# Designing a minibinder for a bacterial cytidyltransferase-like protein

The target is a bacterial protein containing a cytidyltransferase-like domain. The site considered here comprises a helix near the end of its chain and neighboring loops.

Target sequence: MRNGKKIGITAGTFDLCHAGHMLVFKEAKTVCDYLIVALQDDPSDTPPDYRGKKKNKPVMSLEERKVILEGIRYIDEIVVYHSEQDLHDLLVKLEPDIRIIGSDWKGKNYTGHELPMETYFNSRGHSFSTSALRERVFKAEFLKSKEQERRGASE

Starting binder, 72 residues: QEKELEKFFRSLNENEIFEVLFEVGKKSDELFEKLLEKYEEYLANNDDDDDDDFEEFVKLAAKIYLKLQKRQ

Predicted starting complex, target first:
């Protein structure tokens, strides 16, 4: 609690900010009075996941993502972090009242799971994702490139 | 060999995967559609415990790459 307000925090890259991100922020504001977004600068510079898969470099720069998030009425504060250790240190320093995290983390060891704070698992279903958007853009550009090739070959 | 190619494809990030799909698509519409379909199945079934869909993509990518090399 800070000045009688329940402090919530949610963390992510928020690249290609989409409708699903808005739904997460909207849902977060139903369980907190003041929403802090911990914005990861570049996950691609952090260790690979447990499967050895490389993490994606964001399409949008940190500055672009910050400007977009600053325009969102649900967000009260943005704090930048780099590594999972930096996120953990941030959680310890800020002592938020509630952590908002995706429901796919339920029962798993997410960063800060051991800290004495309430956890709210975002359970609202939707099909919006950054990876799906990236794939849609790729398909559109590939088809555009293919059409240009066919016109050149038909000459 | 195929197993070495699988190791290579398993390590790719999303941008690198799109580069592979783009290269395959320049050479064969059929193989592109097959590989893209497997990738889309992985994206649709993105639950944390199911690595099998990504492995199916990896195996298909390796087979396609070997097939396209033989055409050269």
């Amino acid at each position: 609690m800070r000045n009688g307000k329940k402090i919530g925090i949610t963390a992510g890259t928020f690249d290609l900010c989409h409708a699903g991100h808005m739904l997460v922020f909207k849902e977060a504001k139903t369980v907190c009075d003041y929403l802090i977004v911990a914005l990861q600068d570049d996950p691609s510079d952090t260790p690979p996941d447990y499967r050895g898969k490389k993490k994606n470099k964001p399409v949008m720069s940190l500055e672009e993502r910050k400007v977009i998030l600053e325009g969102i009425r649900y967000i009260d504060e943005i704090v930048v972090y780099h590594s999972e250790q930096d996120l953990h240190d941030l959680l310890v320093k800020l002592e938020p009242d509630i952590r908002i995290i995706g429901s796919d983390w339920k029962g798993k060891n997410y960063t800060g799971h051991e800290l004495p704070m309430e956890t709210y698992f975002n359970s609202r279903g939707h099909s919006f994702s950054t990876s799906a958007l990236r794939e849609r853009v790729f398909k559109a550009e590939f088809l555009k490139s293919k059409e240009q090739e066919r016109r050149g070959a038909s000459e | 060999q195929e197993k070495e190619l699988e190791k290579f494809f398993r390590s790719l990030n999303e941008n690198e995967i799109f580069e592979v799909l783009f290269e395959v698509g320049k050479k064969s519409d059929e193989l592109f559609e097959k590989l893209l379909e497997k990738y889309e199945e992985y994206l649709a079934n993105n639950d944390d415990d199911d690595d099998d869909d990504f492995e199916e993509f990896v195996k298909l990518a390796a087979k396609i790459y070997l097939k396209l090399q033989k055409r050269q």

All structures and binding outcomes below come from computation, and none has been measured. Mutations are always in the binder, and each mutant is made from and compared with the best design so far. The starting design has no reliably predicted position on the target.

## 1. N15Q and F32T

This mutant is expected to reduce affinity. It lengthens an amide side chain in binder helix 2 and swaps an aromatic ring in helix 3 for a small polar group. Neither design docks convincingly, so contacts cannot explain the loss.

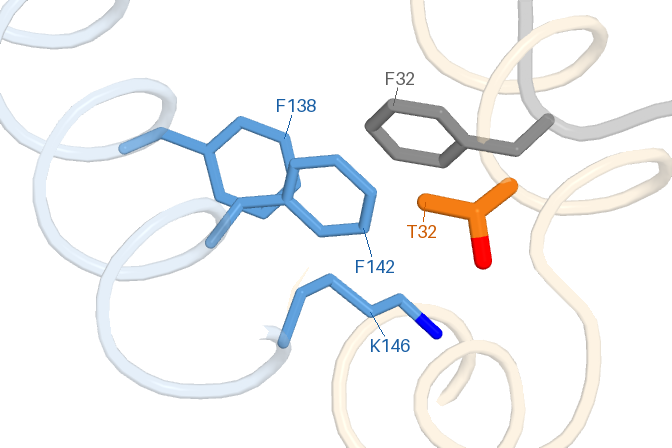
F32T near target Phe138, Phe142 and Lys146, with the old side chain gray, the new one orange and target residues blue. Each close-up shows one of several predicted models, with close polar atoms joined by dashes; the text follows the consensus of the predictions, so the two can differ.

## 2. E14M and D48L

Together these mutations are expected to reduce affinity. Hydrophobic side chains replace acids in binder helix 2 and a loop, and the binding mode stays uncertain.

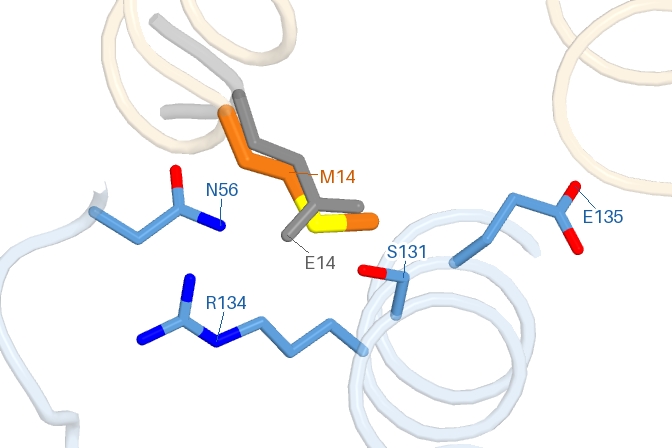
E14M near target Asn56, Ser131, Arg134 and Glu135.

## 3. F22L and E40R

This pair is expected to reduce affinity. Helix 2 loses an aromatic ring and helix 3 has a charge reversed, but there is no dependable complex to interpret.

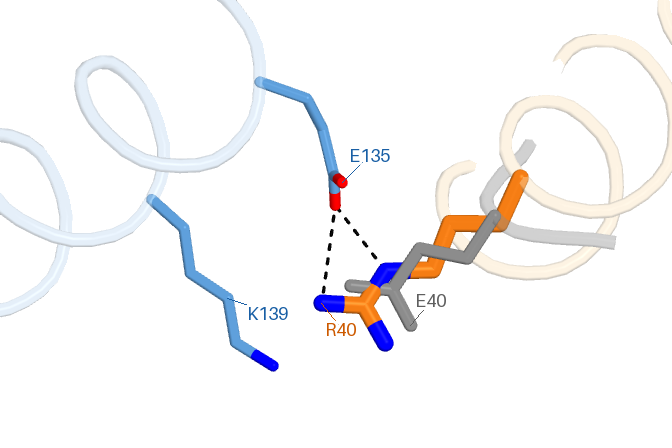
E40R near target Glu135 and Lys139.

## 4. K26Q

K26Q is expected to enhance affinity greatly, giving a new best design so far. The binder now has a defined placement, with Gln26 in helix 2 just brushing target Phe142 and Glu149. Such light contact does not explain the gain, although removing a positive charge may ease the approach to a lysine-rich surface.

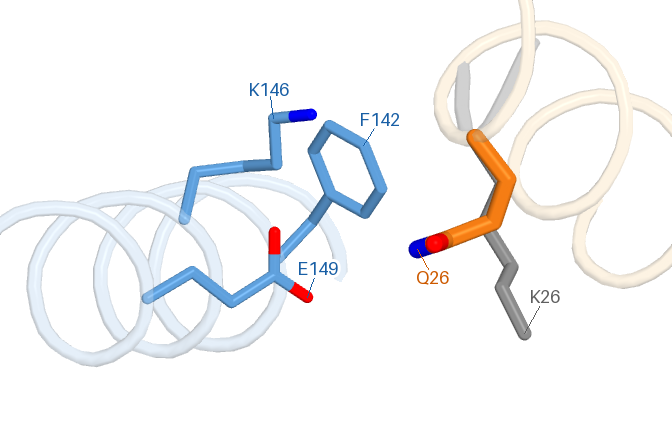
K26Q near target Phe142, Lys146 and Glu149.

## 5. E14D and F18L

These helix 2 mutations are expected to enhance affinity, and both are carried forward. The shorter Asp14 keeps the hydrogen bonds to target Asn56 and Ser131 but switches its salt bridge from target Arg134 to Lys53. Leu18, like the phenylalanine before it, rests against target Arg134, Glu135 and Phe138.

Backbone hydrogen bonds also appear from binder Leu12 to target Lys53 and from binder Gly25 to target Lys146. The helix may sit more snugly, though neither mutation can be credited alone.

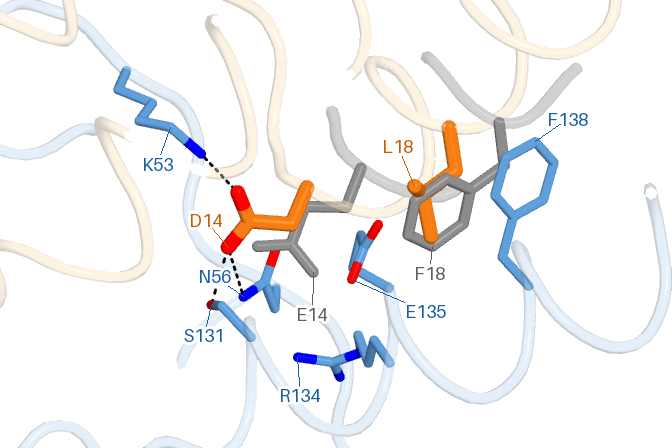
E14D and F18L with target Lys53, Asn56, Ser131, Arg134, Glu135 and Phe138.

## 6. R10E and A44S

This combination is expected to reduce affinity. Arg10 in binder helix 1 only grazes the target loop from Arg51 to Lys53, and Glu10 grazes just Lys53. Position 44 in helix 3 makes no lasting contact either way. The loss of binder Leu12's backbone bond may matter, although binder Asn15 gains a hydrogen bond to target Lys57.

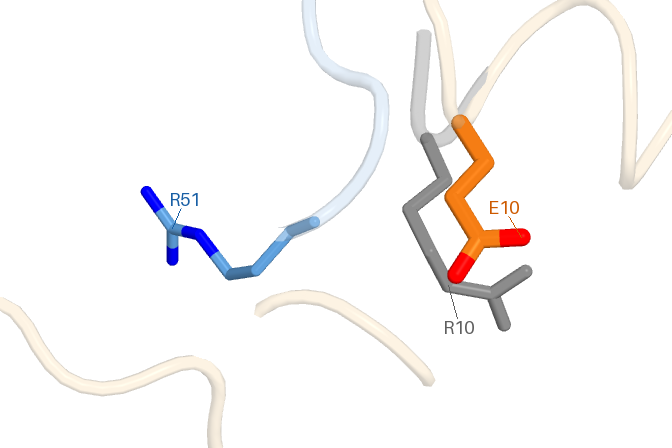
R10E near target Arg51.

## 7. D47N

Affinity is expected to stay about the same with D47N, which is not kept. Neither residue at this binder loop position touches the target consistently, so its charge seems unimportant.

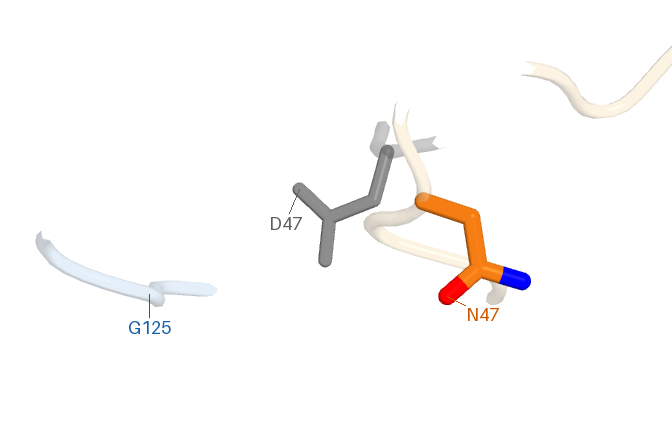
D47N near target Gly125.

## 8. L36A

L36A is expected to reduce affinity. Leu36 in binder helix 3 lies against target Glu135 and Lys139, whereas alanine scarcely reaches Glu135. Those charged residues have hydrocarbon stems, which leucine is probably long enough to cover. Binder Leu12 also loses its backbone bond.

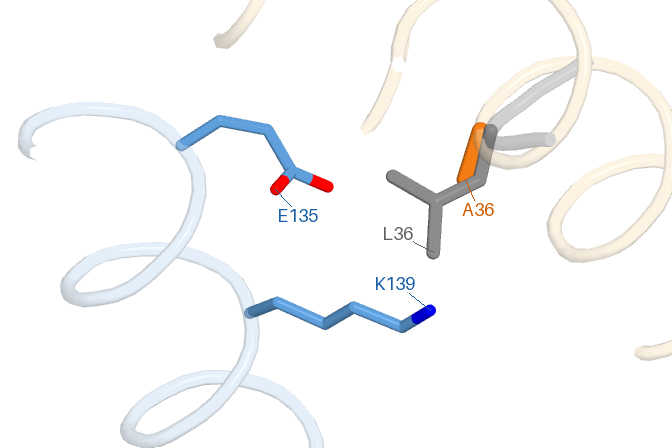
L36A with target Glu135 and Lys139.

## 9. L12V and L21R

This mutant is expected to reduce affinity sharply. Previously, Leu12 in a binder loop bonded to target Lys53 through its backbone, and Leu21 in helix 2 packed against target Phe138. Now no reliable complex is predicted. A charged arginine may suit that hydrophobic contact poorly, but valine could also be responsible.

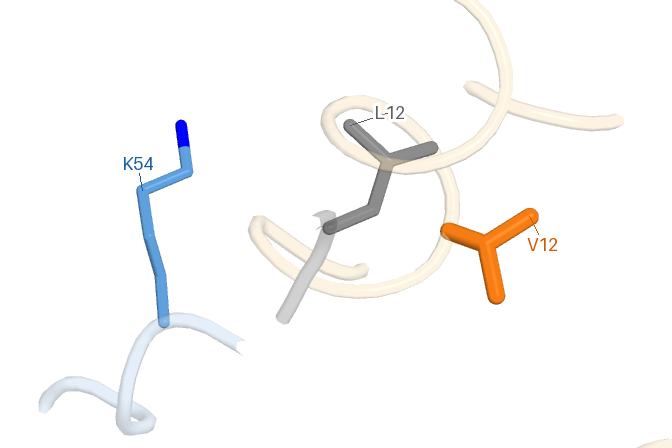
L12V near target Lys54, with the mutant superimposed on the earlier design's pose.

## 10. D14T and F22L

With these helix 2 mutations, the model is expected to reduce affinity substantially. Thr14 preserves the hydrogen bonds to target Asn56 and Ser131 but, being neutral, loses the salt bridge to Lys53. Leu22 still meets target Phe138 and Phe142, as Phe22 did. Both the missing charge and the smaller hydrophobic surface could contribute.

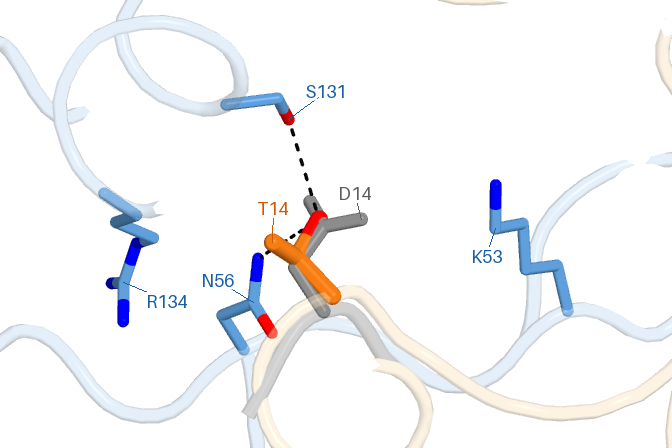
D14T with target Lys53, Asn56, Ser131 and Arg134.

## 11. L12I and Y39N

These mutations are expected to reduce affinity by a wide margin. Ile12 retains the backbone bond to target Lys53. In helix 3, Asn39 hydrogen-bonds to target Glu135 where Tyr39 packed against it, and binder Gly25 loses its bond to target Lys146. A small amide may be a poor substitute for a broad ring. Alternatively, isoleucine, which branches near the backbone like valine, may strain the loop.

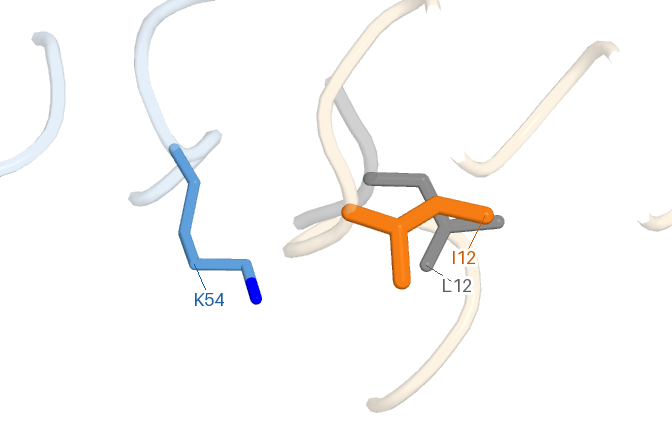
L12I near target Lys54.

## 12. L12A and N15D

This pair is expected to enhance affinity and becomes the best design so far. Ala12 gives up the backbone bond and only skims target Lys53, so that bond appears dispensable. In helix 2, Asp15 forms a salt bridge with target Arg134 in place of Asn15's hydrogen bond, and binder Asp14 now pairs with Arg134 too. Neighboring acids plausibly suit this arginine, although alanine's share of the gain is unknown.

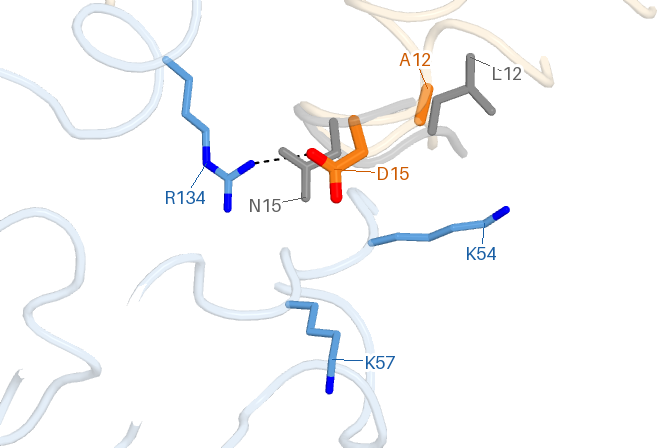
N15D and L12A with target Lys54, Lys57 and Arg134.

## 13. D14A and L18Y

This mutant is expected to reduce affinity severely. Ala14 keeps only the backbone bond to target Asn56, losing Asp14's salt bridges, side-chain hydrogen bonds and packing. Tyr18 keeps leucine's contacts with target Arg134 and Phe138 and adds packing and a hydrogen bond at Glu135. These additions apparently fail to compensate, and the larger ring may carry its own cost.

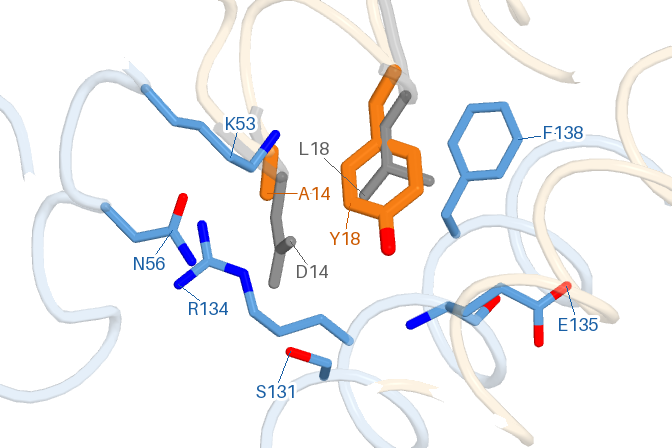
D14A and L18Y with target Lys53, Asn56, Ser131, Arg134, Glu135 and Phe138.

## 14. S11D and F32W

These mutations are expected to leave affinity essentially unchanged and are not retained. Asp11 in helix 1 makes the same backbone bond to target Lys54 as serine. Trp32 in helix 3 keeps Phe32's packing on target Phe138 and Phe142 and extends to Leu143, while binder Asp14 loses its bridge to target Lys53. The hydrophobic patch seems to accommodate either ring.

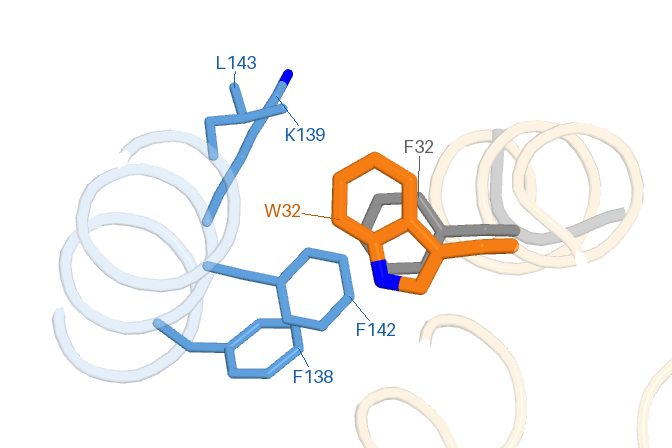
F32W with target Phe138, Lys139, Phe142 and Leu143.

## 15. D14A and F22E

Combined, these are expected to reduce affinity. Ala14 again holds only the backbone bond to target Asn56. Glu22 still lies against target Phe138 and Phe142, but brings a charge to a nonpolar surface. The drop is smaller than when D14A accompanies L18Y, suggesting that the partner mutation matters too.

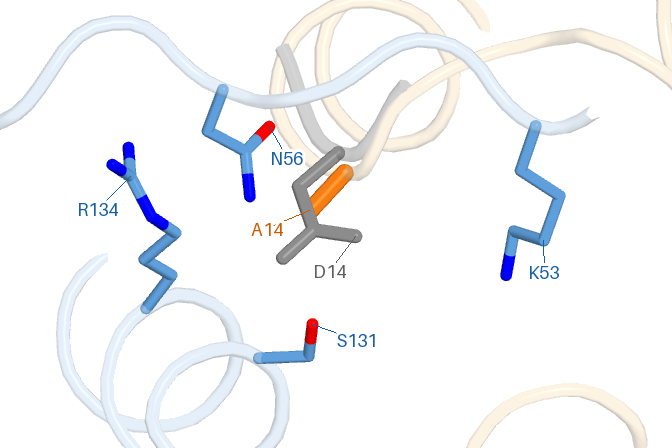
D14A with target Lys53, Asn56, Ser131 and Arg134.

## 16. S11A

S11A is expected to have little effect on affinity and is not adopted. Like serine and aspartate, alanine at this helix 1 position bonds backbone to backbone with target Lys54, which probably explains the tolerance.

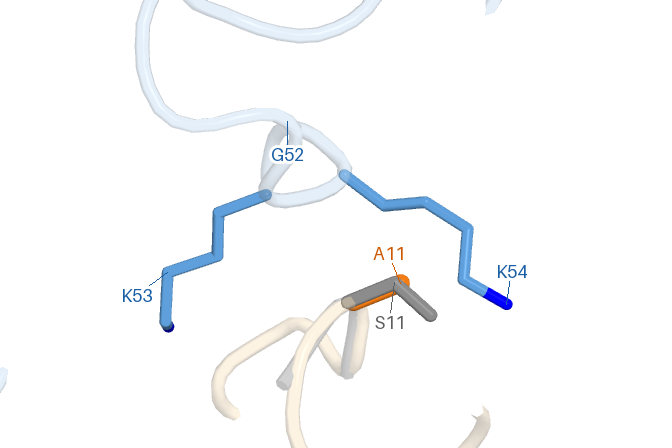
S11A near target Gly52, Lys53 and Lys54.

## The final design

Mutant 12 is the best overall, carrying L12A, E14D, N15D, F18L and K26Q. Its interface is confidently modelled, and it is expected to enhance affinity greatly over the start.

Final sequence: QEKELEKFFRSANDDEILEVLFEVGQKSDELFEKLLEKYEEYLANNDDDDDDDFEEFVKLAAKIYLKLQKRQ

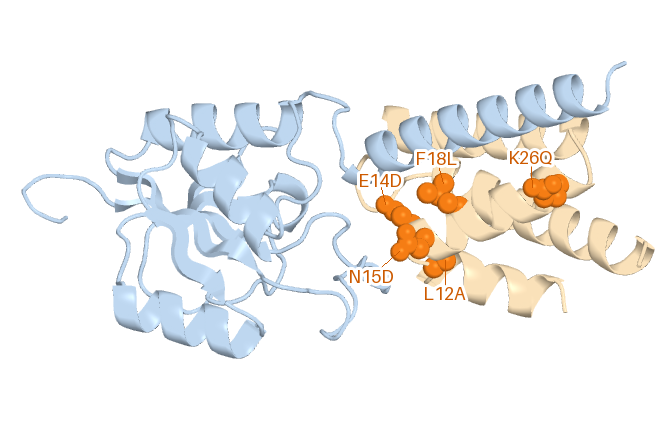
The final complex, with the target pale blue, the binder pale orange and side chains that differ from the start as orange spheres.

## What the predictions favor

The target's basic residues appear to want acidic partners. Binder Asp14 links target Lys53, Asn56, Ser131 and Arg134. Binder Asp15, Glu16, Asp29 and Glu40 pair with target Arg134, Lys54, Lys146 and Lys139, respectively. At binder position 26, neutral glutamine is strongly favored over lysine.

The target helix also suits hydrophobic cover. Binder Leu18, Leu21, Phe22 and Phe32 gather over target Phe138 and Phe142, while binder Leu36, Tyr39 and Leu43 flank target Glu135. Binder positions 11 and 47 tolerate the substitutions tried, and position 32 seems to accept tryptophan.

The predictions argue against shortening Leu36 to alanine. Less certainly, because these mutations come in pairs, they also disfavor removing the acid at 14, placing charges at 21 or 22, shrinking Phe22 or Tyr39, and putting valine or isoleucine at 12.